# Interface changes in a nanobody designed against a phage tail assembly protein

Target, a phage tail assembly protein or one domain of it: MTTNTEKKIPTWLTLTDEGVTITLRYPTELNHVKTDKVVMRAPTVRDVRAAGAVSGGDAEKRELQLFSSLTEIPPGDLEGLKVVDYSRVQDGYFRMVEESEL

Starting nanobody (VHH): QVQLVESGGGLVQAGGSLRLSCAASGFISELAIEAWYRQAPGKEREWVAAIAVAIGLTKYADSVKGRFTISRDNAKNTVYLQMNSLKPEDTAVYYCYVKDSGKYWGQGTQVTVSA

Structure prediction before any mutation:
């Protein structure tokens, strides 16, 4: 392990005790409500396994199912995010699973 | 216990490409994070790229975005770093890293990019 890797927390990311909150660049309708923030809880082992079971080996489908479970946003709504905002969600996830090492 | 062996390093001219491989022996769970780090002489080891094994999500340091690609072959238990458009500044020893139940490092492979 190296202790010399440092990261600044982006302005659009807030760390919480249970996960992260991601601020969207482009507010959009999620769960029938116009929303500017996505709350994503930290994944459990069960969350990861359940997404795998549903996705049939398709990595993009597995990611989308996992993110849907962690955010409580339907996969179709997640697919409606602008690319920059979906990338913010991906970064939030990665931050939680690698924590302080990246 | 996981052992990591890097290969694919070498000498290449600027603008060229190399593909690094990291073969893992032993069990790596789907919850693992696999990554490449590099260390140039006299500098601190720095993160280059990472992949979350379960979902294939990748992330890159800004200095390599668009030029480097990390990928994984699950059947071979091997992670790759495809390095394109290489620059002299990419010269370093490249290390494979796995975070799972423990933290494991390879011995490193030298990449030298000449002007």
């Amino acid at each position: 392990m190296t202790t010399n890797t440092e990261k600044k927390i982006p302005t659009w990311l807030t760390l919480t005790d249970e996960g992260v909150t991601i601020t969207l660049r482009y507010p959009t309708e999620l769960n029938h409500v116009k929303t500017d923030k996505v709350v994503m809880r930290a994944p459990t082992v069960r969350d990861v396994r359940a997404a795998g079971a549903v996705s049939g080996g398709d990595a993009e489908k597995r990611e989308l199912q996992l993110f849907s479970s962690l955010t409580e946003i339907p996969p179709g709504d997640l697919e409606g995010l602008k690319v920059v905002d979906y990338s913010r969600v991906q970064d939030g996830y990665f931050r939680m699973v690698e924590e302080s090492e990246l | 216990q996981v052992q990591l062996v890097e290969s694919g390093g070498g000498l290449v001219q600027a603008g060229g490409s190399l593909r690094l491989s990291c073969a893992a022996s032993g069990f790596i769970s789907e919850l693992a994070i696999e990554a490449w780090y590099r260390q140039a002489p006299g500098k601190e080891r720095e993160w280059v790229a990472a992949i979350a094994v379960a979902i294939g999500l990748t992330k890159y340091a800004d200095s390599v975005k668009g030029r480097f690609t990390i990928s994984r072959d699950n059947a071979k238990n091997t992670v790759y770093l495809q390095m394109n458009s290489l620059k002299p500044e990419d010269t370093a020893v490249y290390y494979c890293y796995v975070k799972d139940s423990g933290k494991y490092w390879g011995q490193g492979t030298q990449v030298t990019v000449s002007a």

All structures and outcomes described here come from a model's predictions, and none has been measured. Residues are numbered sequentially along each chain, not by an antibody scheme.

The site is mostly helical. In the binder's CDR1, E30 forms a salt bridge with target R62, L31 lies against target V45 and V48, and I33 meets target V97. In CDR2, A50, A52, L57 and K59 gather around target F94, while I55 rests on target R62, E63, F67 and Y93. Framework W47 touches target L102.

Each mutant is compared with the template, the best design up to that point. Changes are always in the binder.

## The binder's contacts around target F94 and V48

The mutant L31→F + A52→W is far less likely to bind, by the model. In the template, L31 touches target V45 and V48, and A52 touches target F94. The mutant has no reliable pose. The aromatic rings may be too bulky for these spaces, but neither change can be blamed individually.

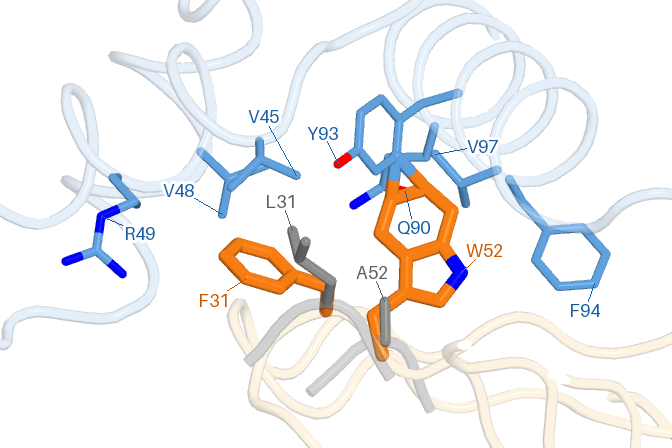
L31→F + A52→W near target V45, V48, Y93 and F94, with old side chains in gray, new ones in orange and target residues in blue. The close-ups each come from a single predicted structure, whose polar contacts are dashed; the text goes by what most predictions agree on, which may be fewer bonds.

L57→M is predicted to be damaging. Leucine lies against target Q90 and F94, whereas the methionine mutant cannot be placed with confidence. A flexible, unbranched chain may fit this surface less well.

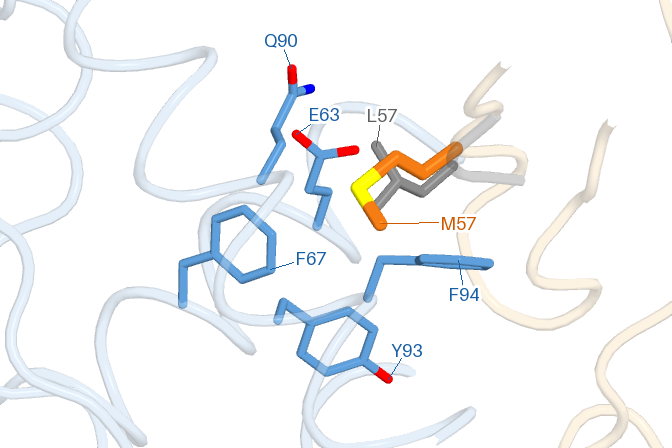
L57→M beside target Q90, Y93 and F94.

For L57→I, the predicted effect is also negative. No dependable pose shows what becomes of the contacts with target Q90 and F94. Isoleucine matches leucine in size but branches nearer the backbone, which suggests that shape matters here. The starting design remains the template.

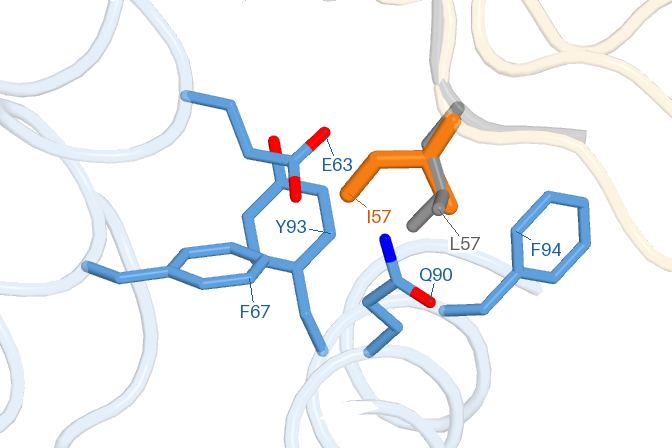
L57→I with target F67, Q90, Y93 and F94.

## CDR2 and CDR3 along the target helices

G56→L + K99→R is predicted to be advantageous and becomes the template. Binder G56 has no stable contact, but leucine reaches target A59. Binder K99 only grazes target V97 and E98, while arginine donates a hydrogen bond to the backbone of target V97. Either the nonpolar contact or the hydrogen bond could help, and this mutant does not separate them.

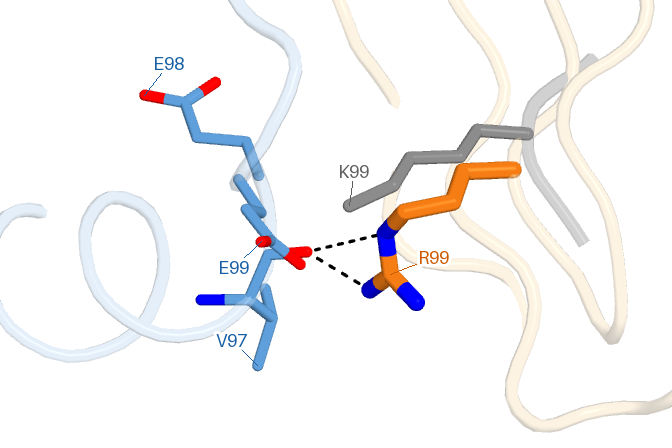
K99→R beside target V97, E98 and E99.

With A52→L, the nanobody is more likely to bind, by the model, and the change is carried forward. Alanine touches only target F94, whereas leucine spans target Y93, F94 and V97. Binder I33 also gains contact with target E98. The longer aliphatic chain probably covers hydrophobic surface that a methyl group leaves open.

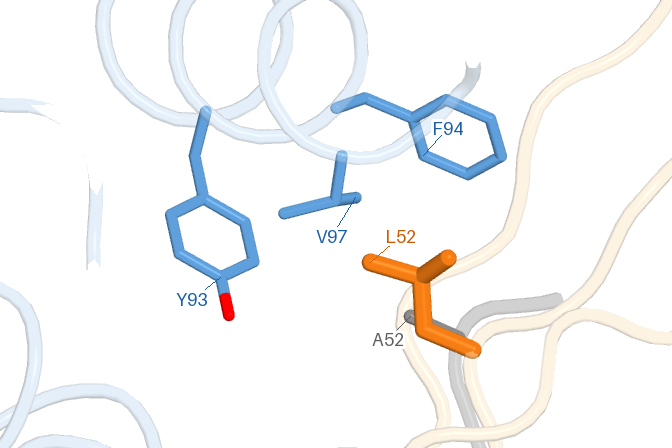
A52→L against target Y93, F94 and V97.

I55→V has a negative predicted effect. In this template, isoleucine contacts target R62, E63 and Y93. Valine, one carbon smaller, no longer reaches the tyrosine. That loss appears to outweigh a new salt bridge between binder E30 and target R49.

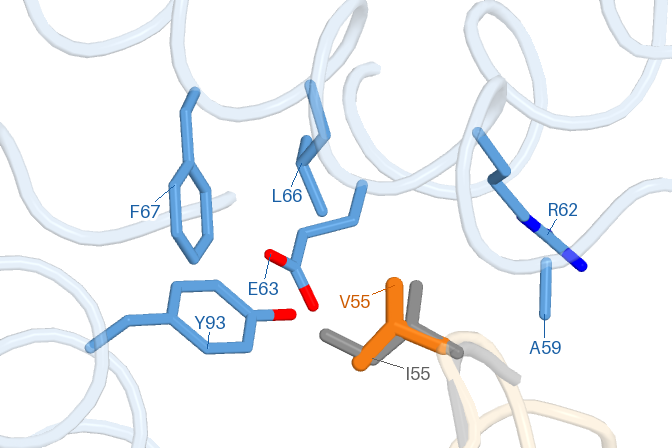
I55→V among target R62, E63, F67 and Y93.

K59→M is predicted to be severely damaging. The binder's lysine leans on target F94 and sits near the like charge of target K7. Methionine would remove that repulsion, yet the model finds no convincing complex. The charged tip may matter in a way the contacts do not reveal.

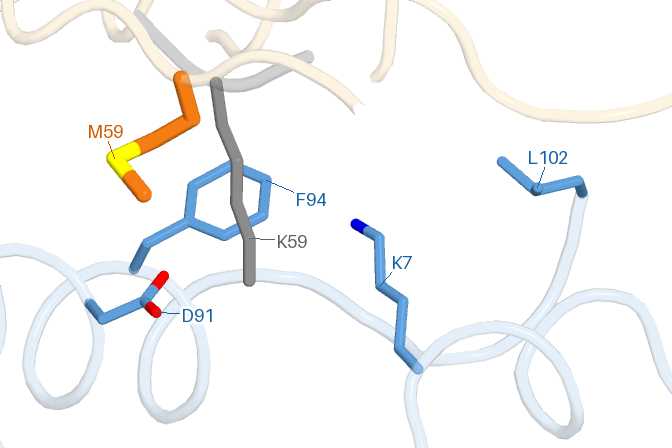
K59→M near target K7, D91, F94 and L102.

The I55→W mutant is much less likely to bind, by the model. Isoleucine fits against target R62, E63 and Y93, but no trustworthy pose emerges with tryptophan. Its rigid double ring is probably too large for this spot.

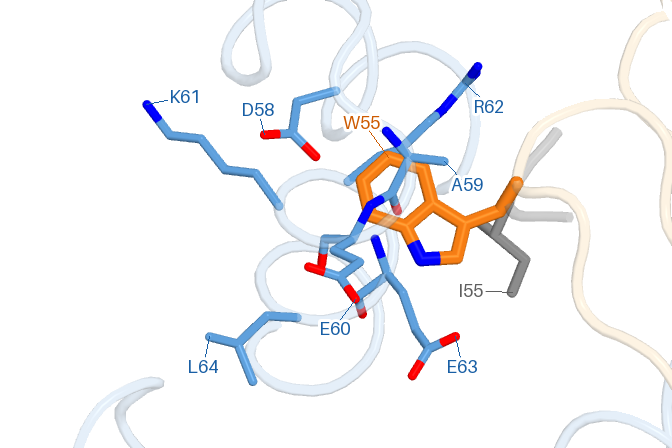
I55→W laid onto the template's pose, near target A59, R62 and E63.

## CDR3 and the target's C-terminal stretch

Y97→F has a positive predicted effect and joins the template. The change removes a hydroxyl group from the binder's ring. Neither residue makes a lasting contact with the target, so the contacts do not explain the gain.

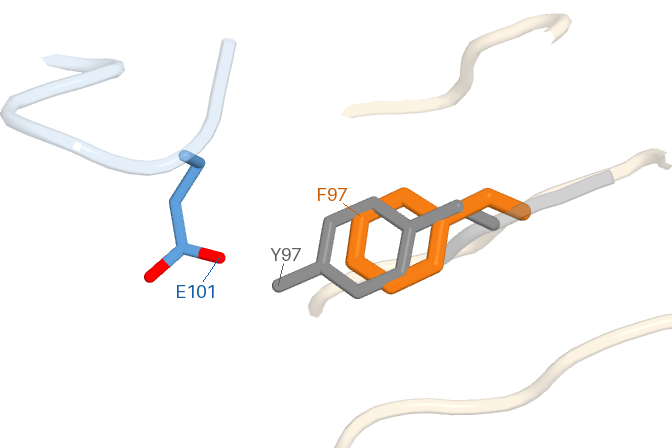
Binder change Y97→F with target E101.

R99→K is predicted to be tolerated, with about the same outcome as the template, which keeps arginine. Here R99 hydrogen-bonds to the backbone of target V97 and E98, and it lies against target E101 in a salt bridge. Lysine holds none of these contacts steadily, so they seem to add little. This hints that G56→L supplies the gain of the earlier pair, although the template has since changed.

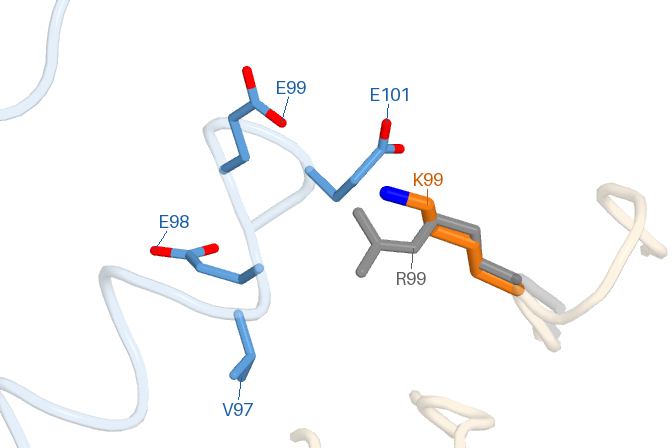
R99→K alongside target V97, E98 and E101.

## CDR2 and CDR1 around target R62 and Y93

Applied to the current template, I55→V is again predicted to be damaging. Isoleucine now touches target R62, E63, F67 and Y93, of which valine retains only E63. The salt bridge between binder K103 and target E101 also disappears. Both valine mutants suggest that position 55 needs enough length to reach the target's aromatic rings.

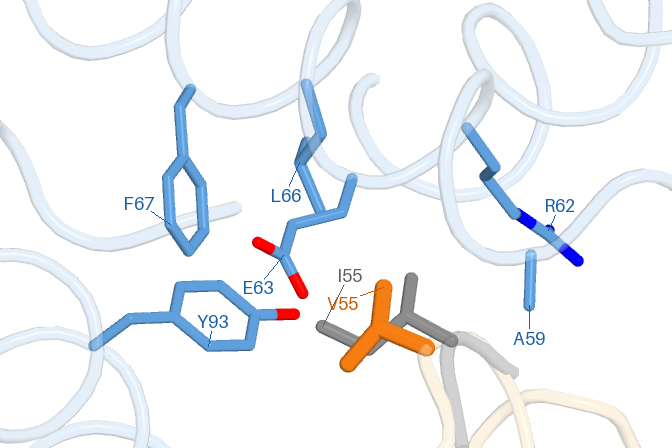
I55→V with target R62, E63, L66, F67 and Y93.

The predicted effect of L56→D is strongly negative. Both side chains contact target A59, so the difference probably lies in their chemistry. A carboxylate is costly to shield from water, and alanine's methyl group offers neither a charge nor a hydrogen bond in return.

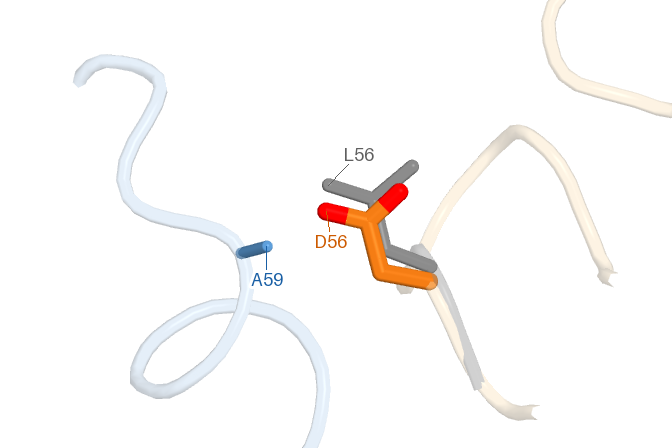
L56→D next to target A59.

I55→K + R99→M makes binding far less likely, by the model. No credible pose replaces the template's, in which I55 meets target R62, E63, F67 and Y93, and R99 engages target V97, E98 and E101. Lysine would bring a positive charge close to target R62 and the aromatic rings. That is a plausible cause, but neither change is tested alone.

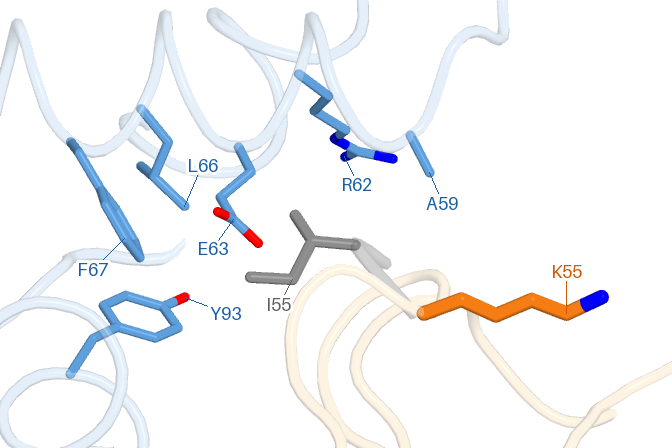
I55→K laid onto the template's pose, among target R62, E63, F67 and Y93.

A54→M is predicted to be highly damaging. Alanine only brushes target V48 and R62, while methionine presses against both and has a backbone hydrogen bond with that arginine. However, binder E30 loses its salt bridge to target R62. The larger side chain may disturb this charge pair at a cost that the added contact cannot repay.

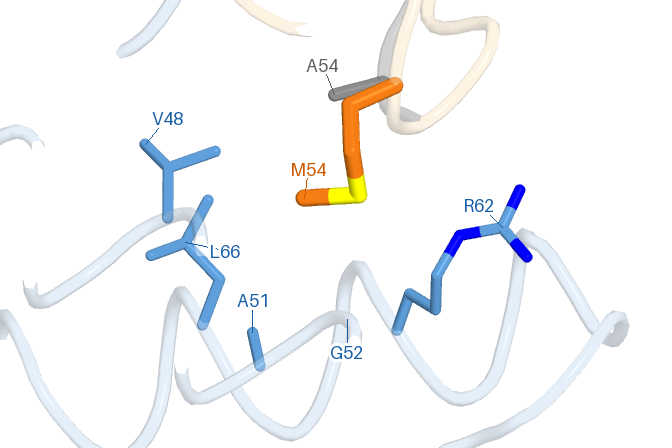
A54→M near target V48, R62 and L66.

For I55→M + L57→M, the predicted effect is negative. Binder M55 keeps target R62, E63 and Y93 but trades F67 for L66. Binder M57 adds target Y93 to Q90 and F94, and binder R99 settles against target E98. Despite the broader contact, flexible methionines may fit less snugly than branched residues. L57→M is already unfavorable in the starting design, so the share due to I55→M is unclear.

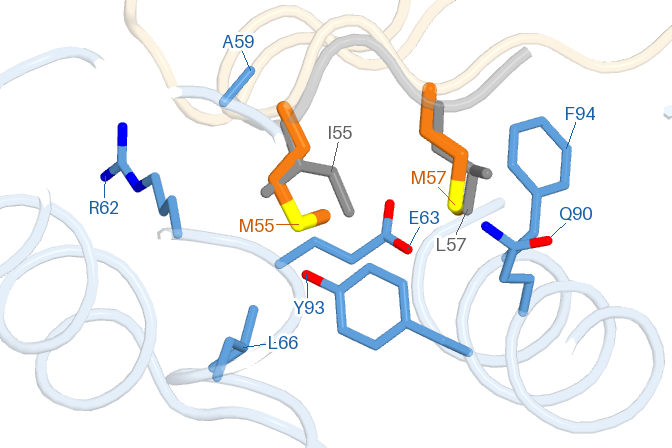
I55→M + L57→M with target R62, L66, Q90, Y93 and F94.

L52→V leaves the nanobody less likely to bind, by the model. Valine keeps target F94 but falls short of target Y93 and V97, much like the original alanine. This supports the inference that leucine's advantage lies in its reach.

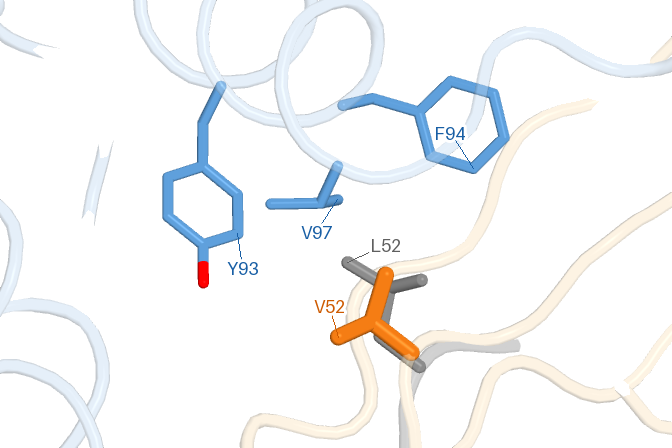
L52→V facing target Y93, F94 and V97.

E30→F + L31→K is predicted to be very damaging. The template pairs E30 with target R62 and sets L31 against target V45 and V48, while the mutant's placement is uncertain. Phenylalanine cannot form the salt bridge, and lysine would put a charge on a hydrophobic patch. Either or both could be responsible.

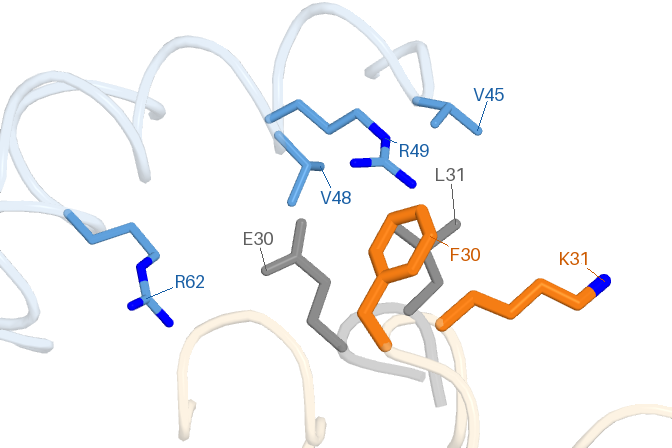
E30→F + L31→K near target V45, V48, R49 and R62.

## The interface as a whole

The best design overall carries A52→L + G56→L + Y97→F + K99→R. By the model, it is far more likely to bind than the starting nanobody, and its interface is predicted with moderate confidence.

Final sequence: QVQLVESGGGLVQAGGSLRLSCAASGFISELAIEAWYRQAPGKEREWVAAILVAILLTKYADSVKGRFTISRDNAKNTVYLQMNSLKPEDTAVYYCFVRDSGKYWGQGTQVTVSA

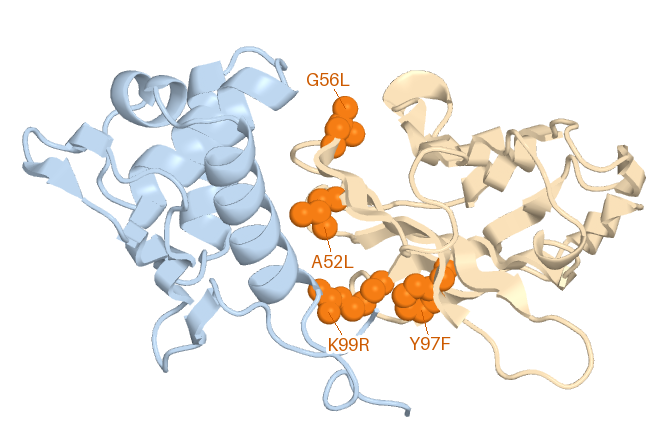
The whole final complex, with the target in pale blue, the binder in pale orange and side chains that differ from the start as orange spheres.

The predictions favor a CDR2 of medium-sized, branched hydrophobic side chains. Binder L52 spans target Y93, F94 and V97, I55 reaches target F67 and Y93, L56 covers target A59, and L57 lies on target Q90 and F94. Around this core, they favor a small residue at binder position 54 and lysine over methionine at 59.

In CDR1, the favored design keeps an acidic residue at 30 for target R62 and an aliphatic one at 31 for target V45 and V48, although neither is changed alone. In CDR3, phenylalanine is preferred to tyrosine at 97, and arginine and lysine serve about equally at 99.

The predictions argue against shortening binder residues 52 or 55, reshaping 57, and placing tryptophan at 55 or aspartate at 56. Paired changes also cast doubt on large rings at 31 and 52 and on lysine at 31 and 55. Added contacts alone do not ensure a predicted gain: this target appears to want side chains that fit its hydrophobic patches closely and leave the salt bridge to its R62 intact.